Sequence changes in a nanobody against a Sphingomonas PRC-barrel protein

The target is a PRC-barrel domain-containing protein from Sphingomonas.

Target sequence: MSFRTVMLLAAAATLSPSLGQAQETTSPTPAAVPKKGFALKDRDGKKIGTVDMVSASGVVTFIRDMRIYRVPLATVSTNGRTSTTSLSWAEIRN

Starting nanobody, numbered sequentially rather than by an antibody scheme: QVQLVESGGGLVQAGGSLRLSCAASGYPFSLLSLGWYRQAPGKERELVAGIPASGDKTYYADSVKGRFTISRDNAKNTVYLQMNSLKPEDTAVYYCAAYKDSDGDKTYWGQGTQVTVSS

The two are predicted to dock like this:
């Protein structure tokens, strides 16, 4: 247990070049997963249905118009209670 | 605004059949997408069968394909679920549901009808 190491000032030297960068780095966000009841949006930002389940084989199902549709889990990102697929509705319904 | 009233549930032996009915009112029936959900104790509510307003193909969950048939009678404002070859695993409260919009933003629910399948 170290006690008091009195301080020292380290005069950090000055610095460096100013590479004008915005420095609002964010911490990594914990990976969020889709859950039943989340809104699902397509890549154009339109809500296309409501998440039904995520299968063990890596498929997200969602309900739209009393039918179930599927997108690969790898295409889905989730923020809060909203999931978004990188596919468009046109691609999914065909 | 949309009102749904289910009937036809009950107790039945495994292998038996039931027909559920759901009368809809409060909105033009031909414009509704209609379906049946079920919820067993301790489980989440799941879509079992659906019939879209658009005229697209009906939907069936894999667990009921070949045994259950959804149909609608626009003259009677009624959607039906014919359940054949019932199994104890089909025991649940069955809910009629309707959507007015294709994306499912608002779901209207009936109060549910109990189906119990004894072995």
């Amino acid at each position: 247990m170290s006690f008091r190491t009195v301080m020292l000032l380290a005069a950090a030297a000055t610095l460096s070049p100013s590479l004008g960068q915005a420095q609002e780095t964010t911490s990594p966000t914990p990976a969020a997963v889709p859950k039943k009841g989340f809104a699902l949006k397509d890549r154009d930002g339109k809500k296309i249905g409501t998440v039904d389940m995520v299968s063990a084989s890596g498929v997200v199902t969602f309900i739209r118009d009393m039918r179930i549709y599927r997108v690969p889990l790898a295409t889905v990102s989730t923020n809060g209670r909203t999931s978004t697929t990188s596919l468009s509705w046109a691609e999914i319904r065909n | 605004q949309v009102q749904l009233v289910e009937s036809g549930g009950g107790l039945v032996q495994a292998g038996g059949s039931l027909r559920l009915s759901c009368a809809a009112s409060g909105y033009p029936f031909s414009l509704l997408s209609l379906g049946w959900y079920r919820q067993a104790p301790g489980k989440e509510r799941e879509l079992v069968a659906g019939i879209p307003a658009s005229g697209d193909k009906t939907y069936y969950a894999d667990s009921v394909k070949g045994r259950f048939t959804i149909s609608r009678d626009n003259a009677k404002n009624t959607v039906y679920l014919q359940m054949n070859s019932l199994k104890p695993e089909d025991t649940a409260v069955y809910y009629c549901a309707a959507y007015k919009d294709s994306d499912g933003d608002k779901t209207y629910w009936g109060q549910g009808t109990q189906v119990t399948v004894s072995s």

The structures and the effect of every sequence change are computed predictions, not measurements.

The first mutant of the nanobody carries Y59F, A97S and D103G. Y59 in CDR2 rests against target R67 and I68, while in CDR3 A97 grazes target M66 and D103 lightly meets target K47, G49 and R64. The modelled interaction gets weaker. No reliable binding pose emerges, so the loss cannot be traced to one replacement, and the starting sequence remains the working design.

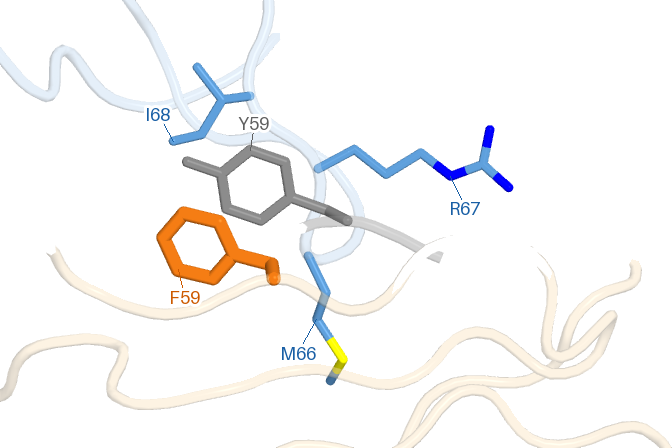
Y59F beside target M66, R67 and I68, with the old side chain in gray, the new one in orange and target residues in blue. Each close-up shows one of several predicted models, with close polar atoms joined by dashes; the description keeps to bonds found in a majority of the models.

D101T replaces a CDR3 aspartate that has no lasting contact with the target. The change is predicted to be tolerated, with binding about the same. Threonine also stays clear of the target, and binder K57 loses its backbone hydrogen bond to target R67. The charge at 101 seems dispensable here, but the replacement is not kept.

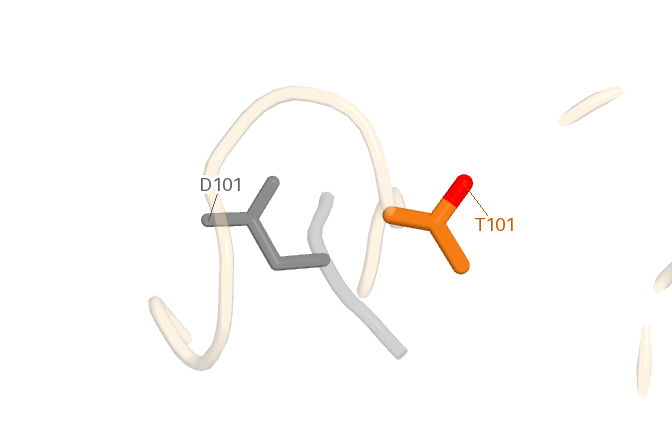
D101T, with no target residue near enough to be drawn.

S54K, A97K and Y99F come together. S54 in CDR2 skims target D65, A97 grazes target M66, and Y99 in CDR3 lies against both. The modelled interface deteriorates sharply, leaving no dependable pose. A lysine at 97 may be too long and charged for a spot beside the target methionine, though its effect is not isolated.

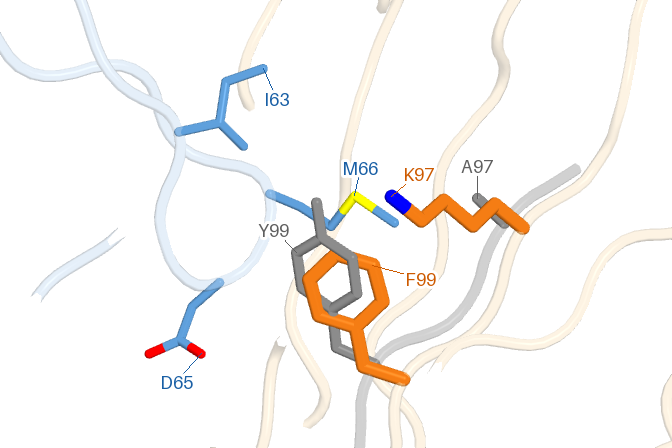
Y99F and A97K near target I63, D65 and M66.

The next mutant combines K57R in CDR2 with G104P and D105T in CDR3. K57 makes a backbone hydrogen bond to target R67, G104 has no steady partner, and D105 only brushes target K47. Together they are predicted to strengthen binding, and all three enter the working design.

P104 settles against target R64 and D65, with a hydrogen bond between its backbone and that of D65. T105 lies along target K47, I48 and G49 and makes a backbone hydrogen bond to K47. R57 holds no steady contact, but binder D56 gains a salt bridge to target R67 as binder Y59 lets go of that arginine. Proline may stiffen CDR3, and threonine may fit the target strand better than a charged aspartate, but the credit belongs to the set.

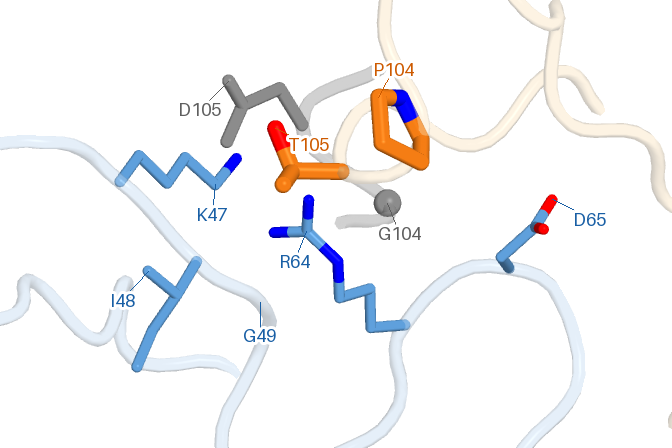
D105T and G104P with target K47, I48, G49, R64 and D65, the old binder laid onto the new pose.

S33P, D56R and A97L follow. S33 in CDR1 hydrogen-bonds to target D65 and touches both it and M66, D56 pairs with target R67, and A97 lies at the edge of target M66. This combination is predicted to be severely damaging, and the binder can no longer be placed with confidence. Reversing the charge at 56 probably turns attraction into repulsion, while proline could distort CDR1.

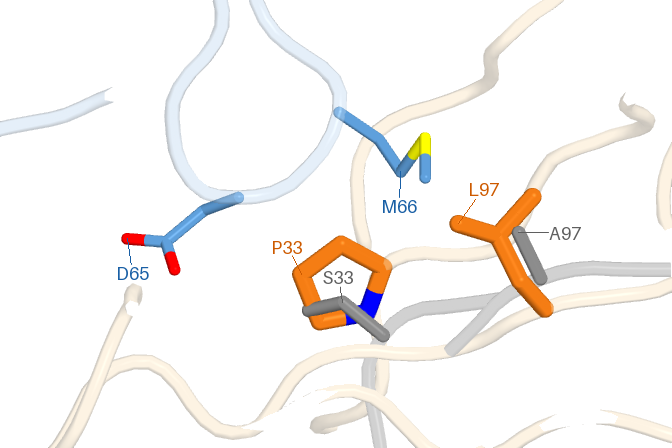
S33P and A97L beside target D65 and M66.

G50R alone replaces a CDR2 glycine that just reaches target M66. The modelled interaction gets much weaker. There is no trustworthy pose to inspect, but glycine may leave room for the methionine that arginine would fill.

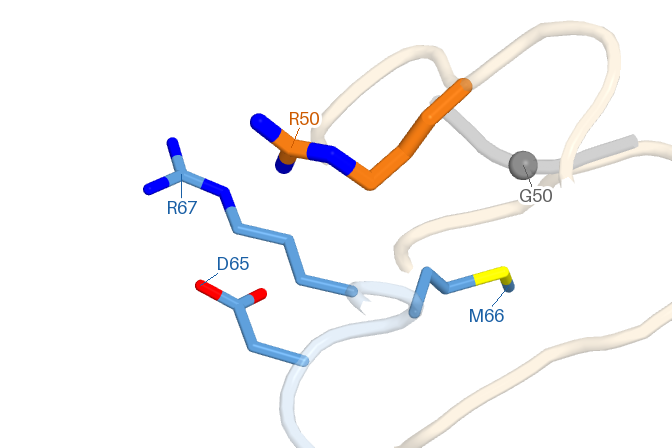
G50R near target D65, M66 and R67.

L34F changes a CDR1 leucine in marginal contact with target M66. It is predicted to impair binding greatly, and no clear pose results. This position usually points into a nanobody's core, so the larger ring may disturb the fold beneath the binding loops.

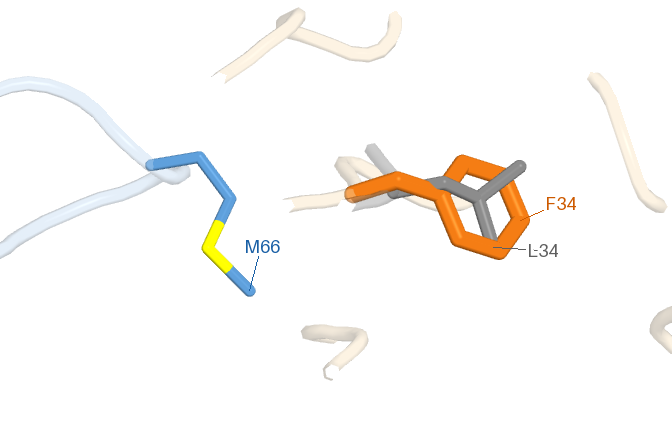
L34F with target M66.

Another mutant carries G50K, Y59G and T105D. G50 borders target M66, Y59 leans on target I68, and T105 runs along target K47 to G49 with a backbone hydrogen bond to K47. The modelled interface deteriorates.

The binder shifts, with K50 against target M66 but close to the like charge of target R67. G59 touches nothing steadily, and D105 meets target K47 and makes a backbone hydrogen bond to target T50. Framework E44 and R45 gain salt bridges to target R70 and D52 respectively, while binder S33 loses target D65. The new charge pairs apparently do not repay the lost packing and added repulsion.

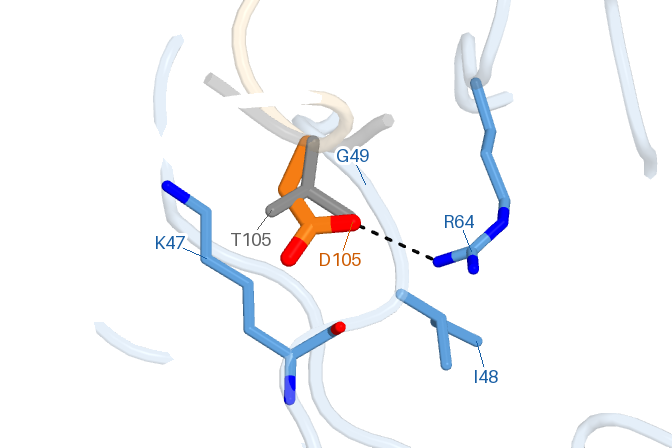
T105D beside target K47, I48, G49 and R64.

P52D, D56Q and T105W act on both CDR2 and CDR3. P52 rests on target R67, D56 forms a salt bridge with it, and T105 lines target K47 to G49. The set is predicted to weaken binding greatly and yields no reliable pose. Loss of the proline, loss of the charge pair and crowding by tryptophan are all plausible causes.

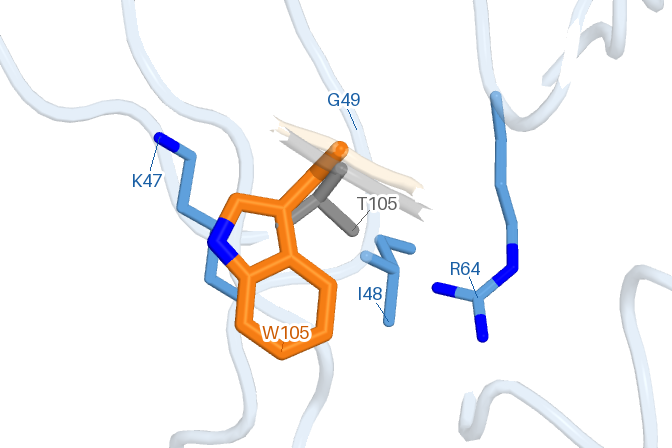
T105W beside target K47, I48, G49 and R64.

G50W puts an aromatic side chain on the glycine bordering target M66. The replacement is predicted to be highly damaging, with no settled pose. Since neutral tryptophan fares as poorly as arginine, size looks a likelier problem than charge alone.

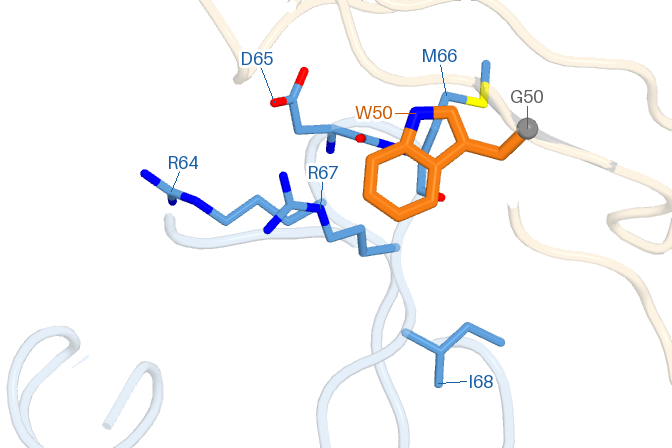
G50W laid onto the earlier design's pose, with target R64, D65, M66, R67 and I68.

S33A removes the hydroxyl from a serine that hydrogen-bonds to target D65 and sits against D65 and M66. The modelled interface improves, and A33 joins the working design.

Alanine keeps the packing, and binder A53 now makes a backbone hydrogen bond to target D65. Binder R57 reaches target R67, and binder Y99 trades target D65 for T50. Binder P104 gives up target R64 and its backbone bond to D65. The hydroxyl seems unnecessary when the aspartate can find another partner, and a smaller side chain may let the loops settle better.

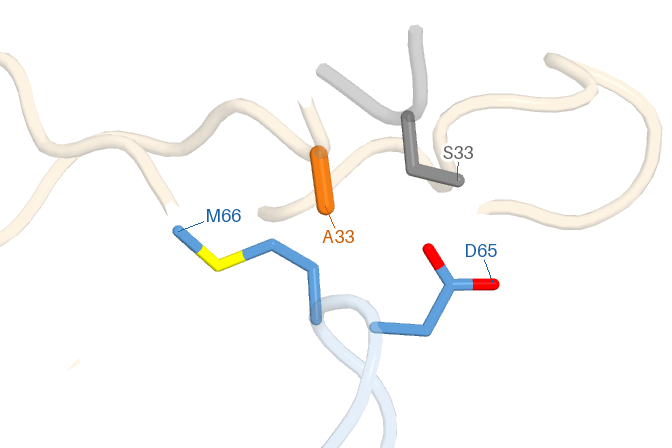
S33A beside target D65 and M66.

P52T replaces the CDR2 proline resting on target R67. Predicted binding becomes far weaker. Threonine still touches that arginine, but binder A53 loses its bond to target D65, Y99 leaves target T50, and D103 loses a salt bridge to target K47. Binder Y99 and P104 return to their earlier contacts. Proline may therefore matter more for the loop shape it holds than for its own contact.

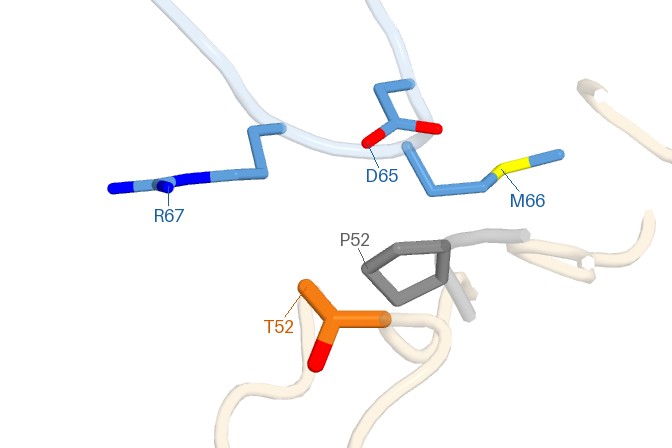
P52T near target D65, M66 and R67.

G50L, P52F and R57V all fall in CDR2, where G50 borders target M66 and both P52 and R57 lie against target R67. The modelled interface deteriorates badly, and its pose is uncertain. The result fits the single replacements at 50 and 52 and says little about valine at 57.

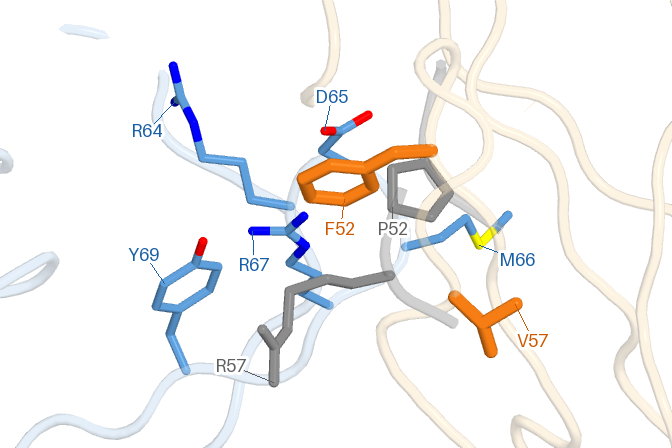
P52F and R57V laid onto the earlier design's pose, with target R64, D65, M66, R67 and Y69.

I51W, P52Q and R57K alter the same loop. I51 scarcely reaches target M66, while P52 and R57 contact target R67. The mutant is predicted to impair binding severely. W51 remains marginal, Q52 still meets the arginine, and K57 loses it. The contacts elsewhere change just as with P52T, which suggests that losing the proline is a shared cause.

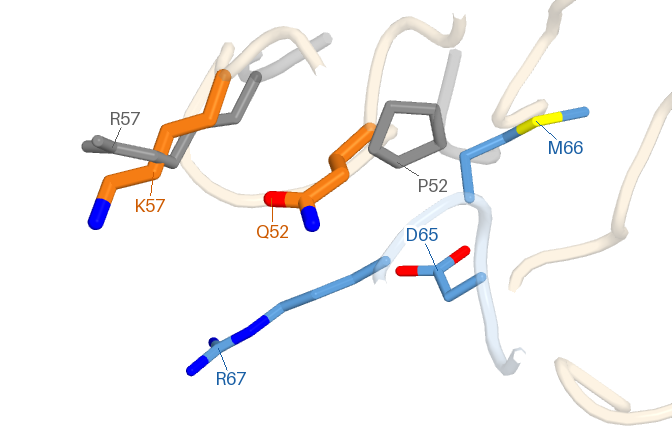
P52Q and R57K near target D65, M66 and R67.

D101L revisits the CDR3 aspartate that has no steady target partner. The modelled interaction gets far weaker. Leucine only brushes target D65, the binder moves, and R57 comes off target R67. Threonine was tolerated in the starting design, so lost charge alone is an unlikely cause, and the contacts do not explain so large a drop.

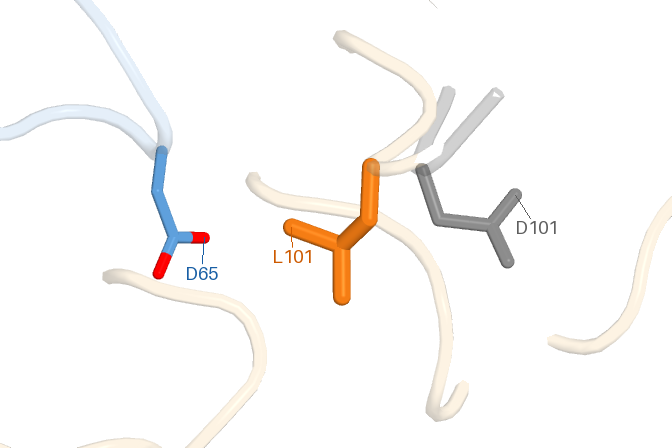
D101L with target D65.

S54K, Y99Q and D101L are tried together. Neither S54 nor D101 holds a steady contact, while Y99 lies against target T50, I63 and M66. The combination is predicted to be advantageous, and the working design takes all three.

Q99 stays against target I63 and M66 and hydrogen-bonds to the backbone of target I63, D65 and M66. Binder P104 regains target R64, K54 has no stable partner, and L101 just grazes target D65. Glutamine is the likeliest contributor, since its amide can both donate and accept hydrogen bonds along an exposed loop backbone, but no mutant isolates it. D101L was predicted to be very damaging alone, so its effect appears to depend on the surrounding sequence.

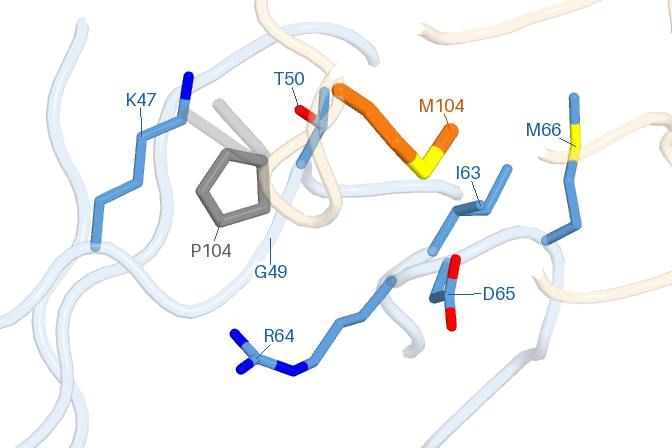
P104M near target K47, G49, T50, I63, R64, D65 and M66.



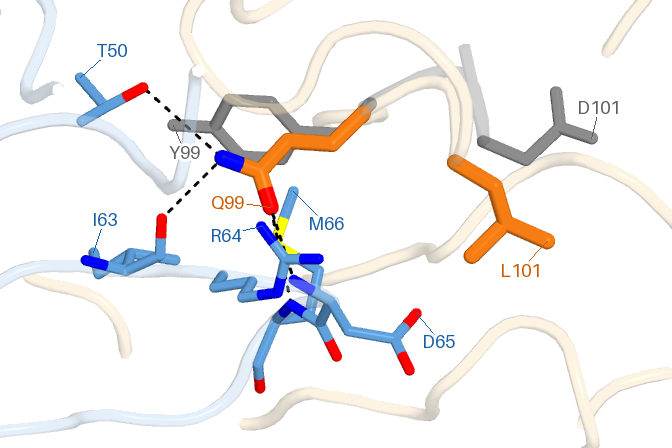
Y99Q and D101L beside target T50, I63, R64, D65 and M66.

One mutant precedes that triple replacement and is compared with the earlier working design, which still has S54, Y99 and D101. It carries L34Y, I51Y and P104M. L34 and I51 lie at the fringe of target M66, while P104 rests on target K47 to G49 and makes a backbone hydrogen bond to target T50. It is predicted to weaken binding greatly, gives no dependable pose and is not kept. Bulky rings may strain the nanobody core, and methionine may loosen CDR3.

From the working design with K54, Q99 and L101 comes a mutant with G50D, P52F and Y59T. G50 borders target M66, P52 touches target R67, and Y59 covers target R67 and I68. The modelled interface deteriorates markedly. D50 presses on target M66, while F52 and T59 lose steady contact. In the shifted pose, framework Y37 gains target I68 and a bond to the M66 backbone, and E44 pairs with target R70, but E44 and R45 lose their contacts with target K36 and A33 leaves target D65. Disrupting CDR2 seems to displace the whole binding face.

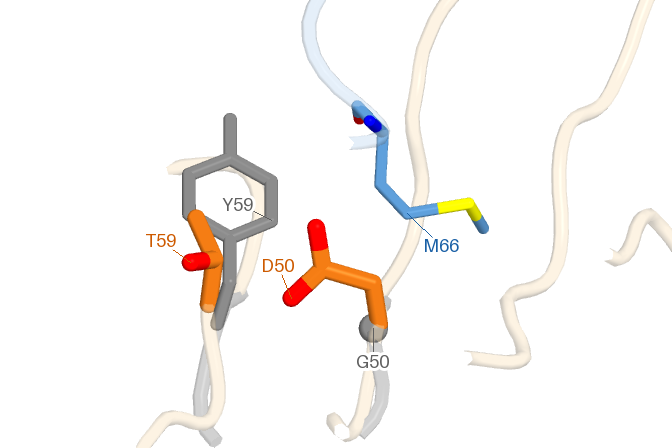
Y59T and G50D with target M66, the old binder laid onto the new pose.

R57D, T105A and K106S are combined. R57 lies against target R67 despite their like charges, T105 touches target A39 and K47 with a backbone hydrogen bond to target T50, and K106 in CDR3 skims target T50. The modelled interaction gets much weaker. D57 forms a salt bridge with target R67, A105 touches target K47 and G49, and S106 has no steady contact. Binder Q99 loses target I63, and D103 loses its salt bridge to target K47. A loosened CDR3 may outweigh the new charge pair, though the replacements cannot be separated.

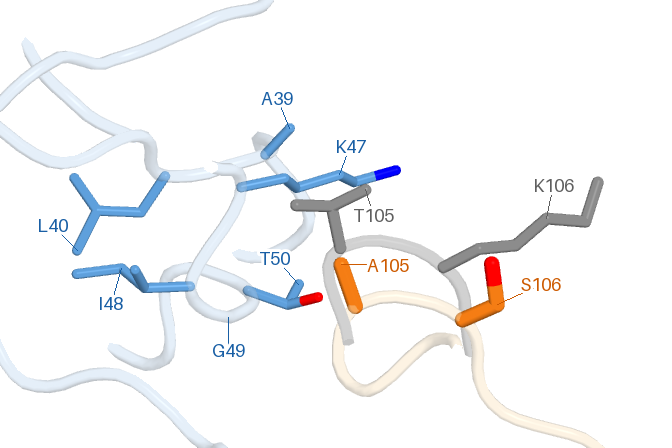
T105A and K106S near target A39, L40, K47, I48, G49 and T50.

The best design overall carries S33A, S54K, K57R, Y99Q, D101L, G104P and D105T. It is predicted to bind far more strongly than the start, with a confidently modelled interface.

Final sequence: QVQLVESGGGLVQAGGSLRLSCAASGYPFSLLALGWYRQAPGKERELVAGIPAKGDRTYYADSVKGRFTISRDNAKNTVYLQMNSLKPEDTAVYYCAAQKLSDPTKTYWGQGTQVTVSS

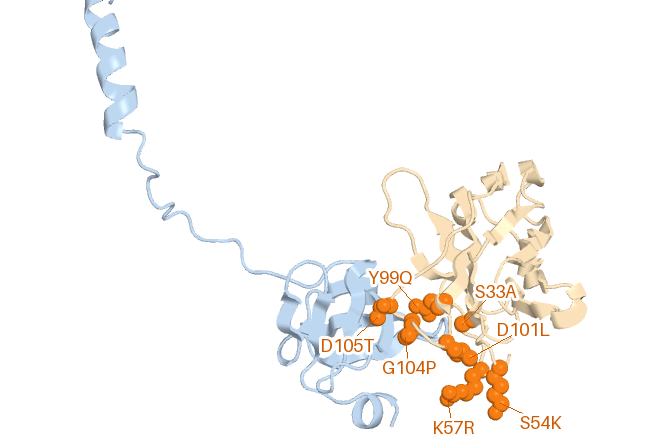
The whole final complex, with the target in pale blue, the binder in pale orange and side chains that differ from the start as orange spheres.

The predictions favor a binder that closes around target I63 to I68, with M66 at the centre. Framework Y37 and L47 supply hydrophobic packing against target I63 and M66, a small alanine at 33 fits beside target D65, and glutamine at 99 offers hydrogen bonds to the target backbone. In CDR2 they favor glycine at 50 and proline at 52, with the A53 backbone bonded to target D65, R57 against target R67, and an aromatic Y59 across target R67 and I68.

Along target K47 to T50, the favored CDR3 has an acidic D103 opposite the lysine, followed by compact proline and threonine at 104 and 105. Framework E44 and R45 contact target K36. Binder K54 and L101 are carried along without evidence that either helps by itself.

The predictions argue against adding a side chain at binder position 50, replacing P52, or placing aromatic bulk at 34. Larger residues at 51 and 97 also fare poorly, though only tested in combination. A new salt bridge is not favored when it comes at the cost of the loop shapes and packing that hold the rest of the interface.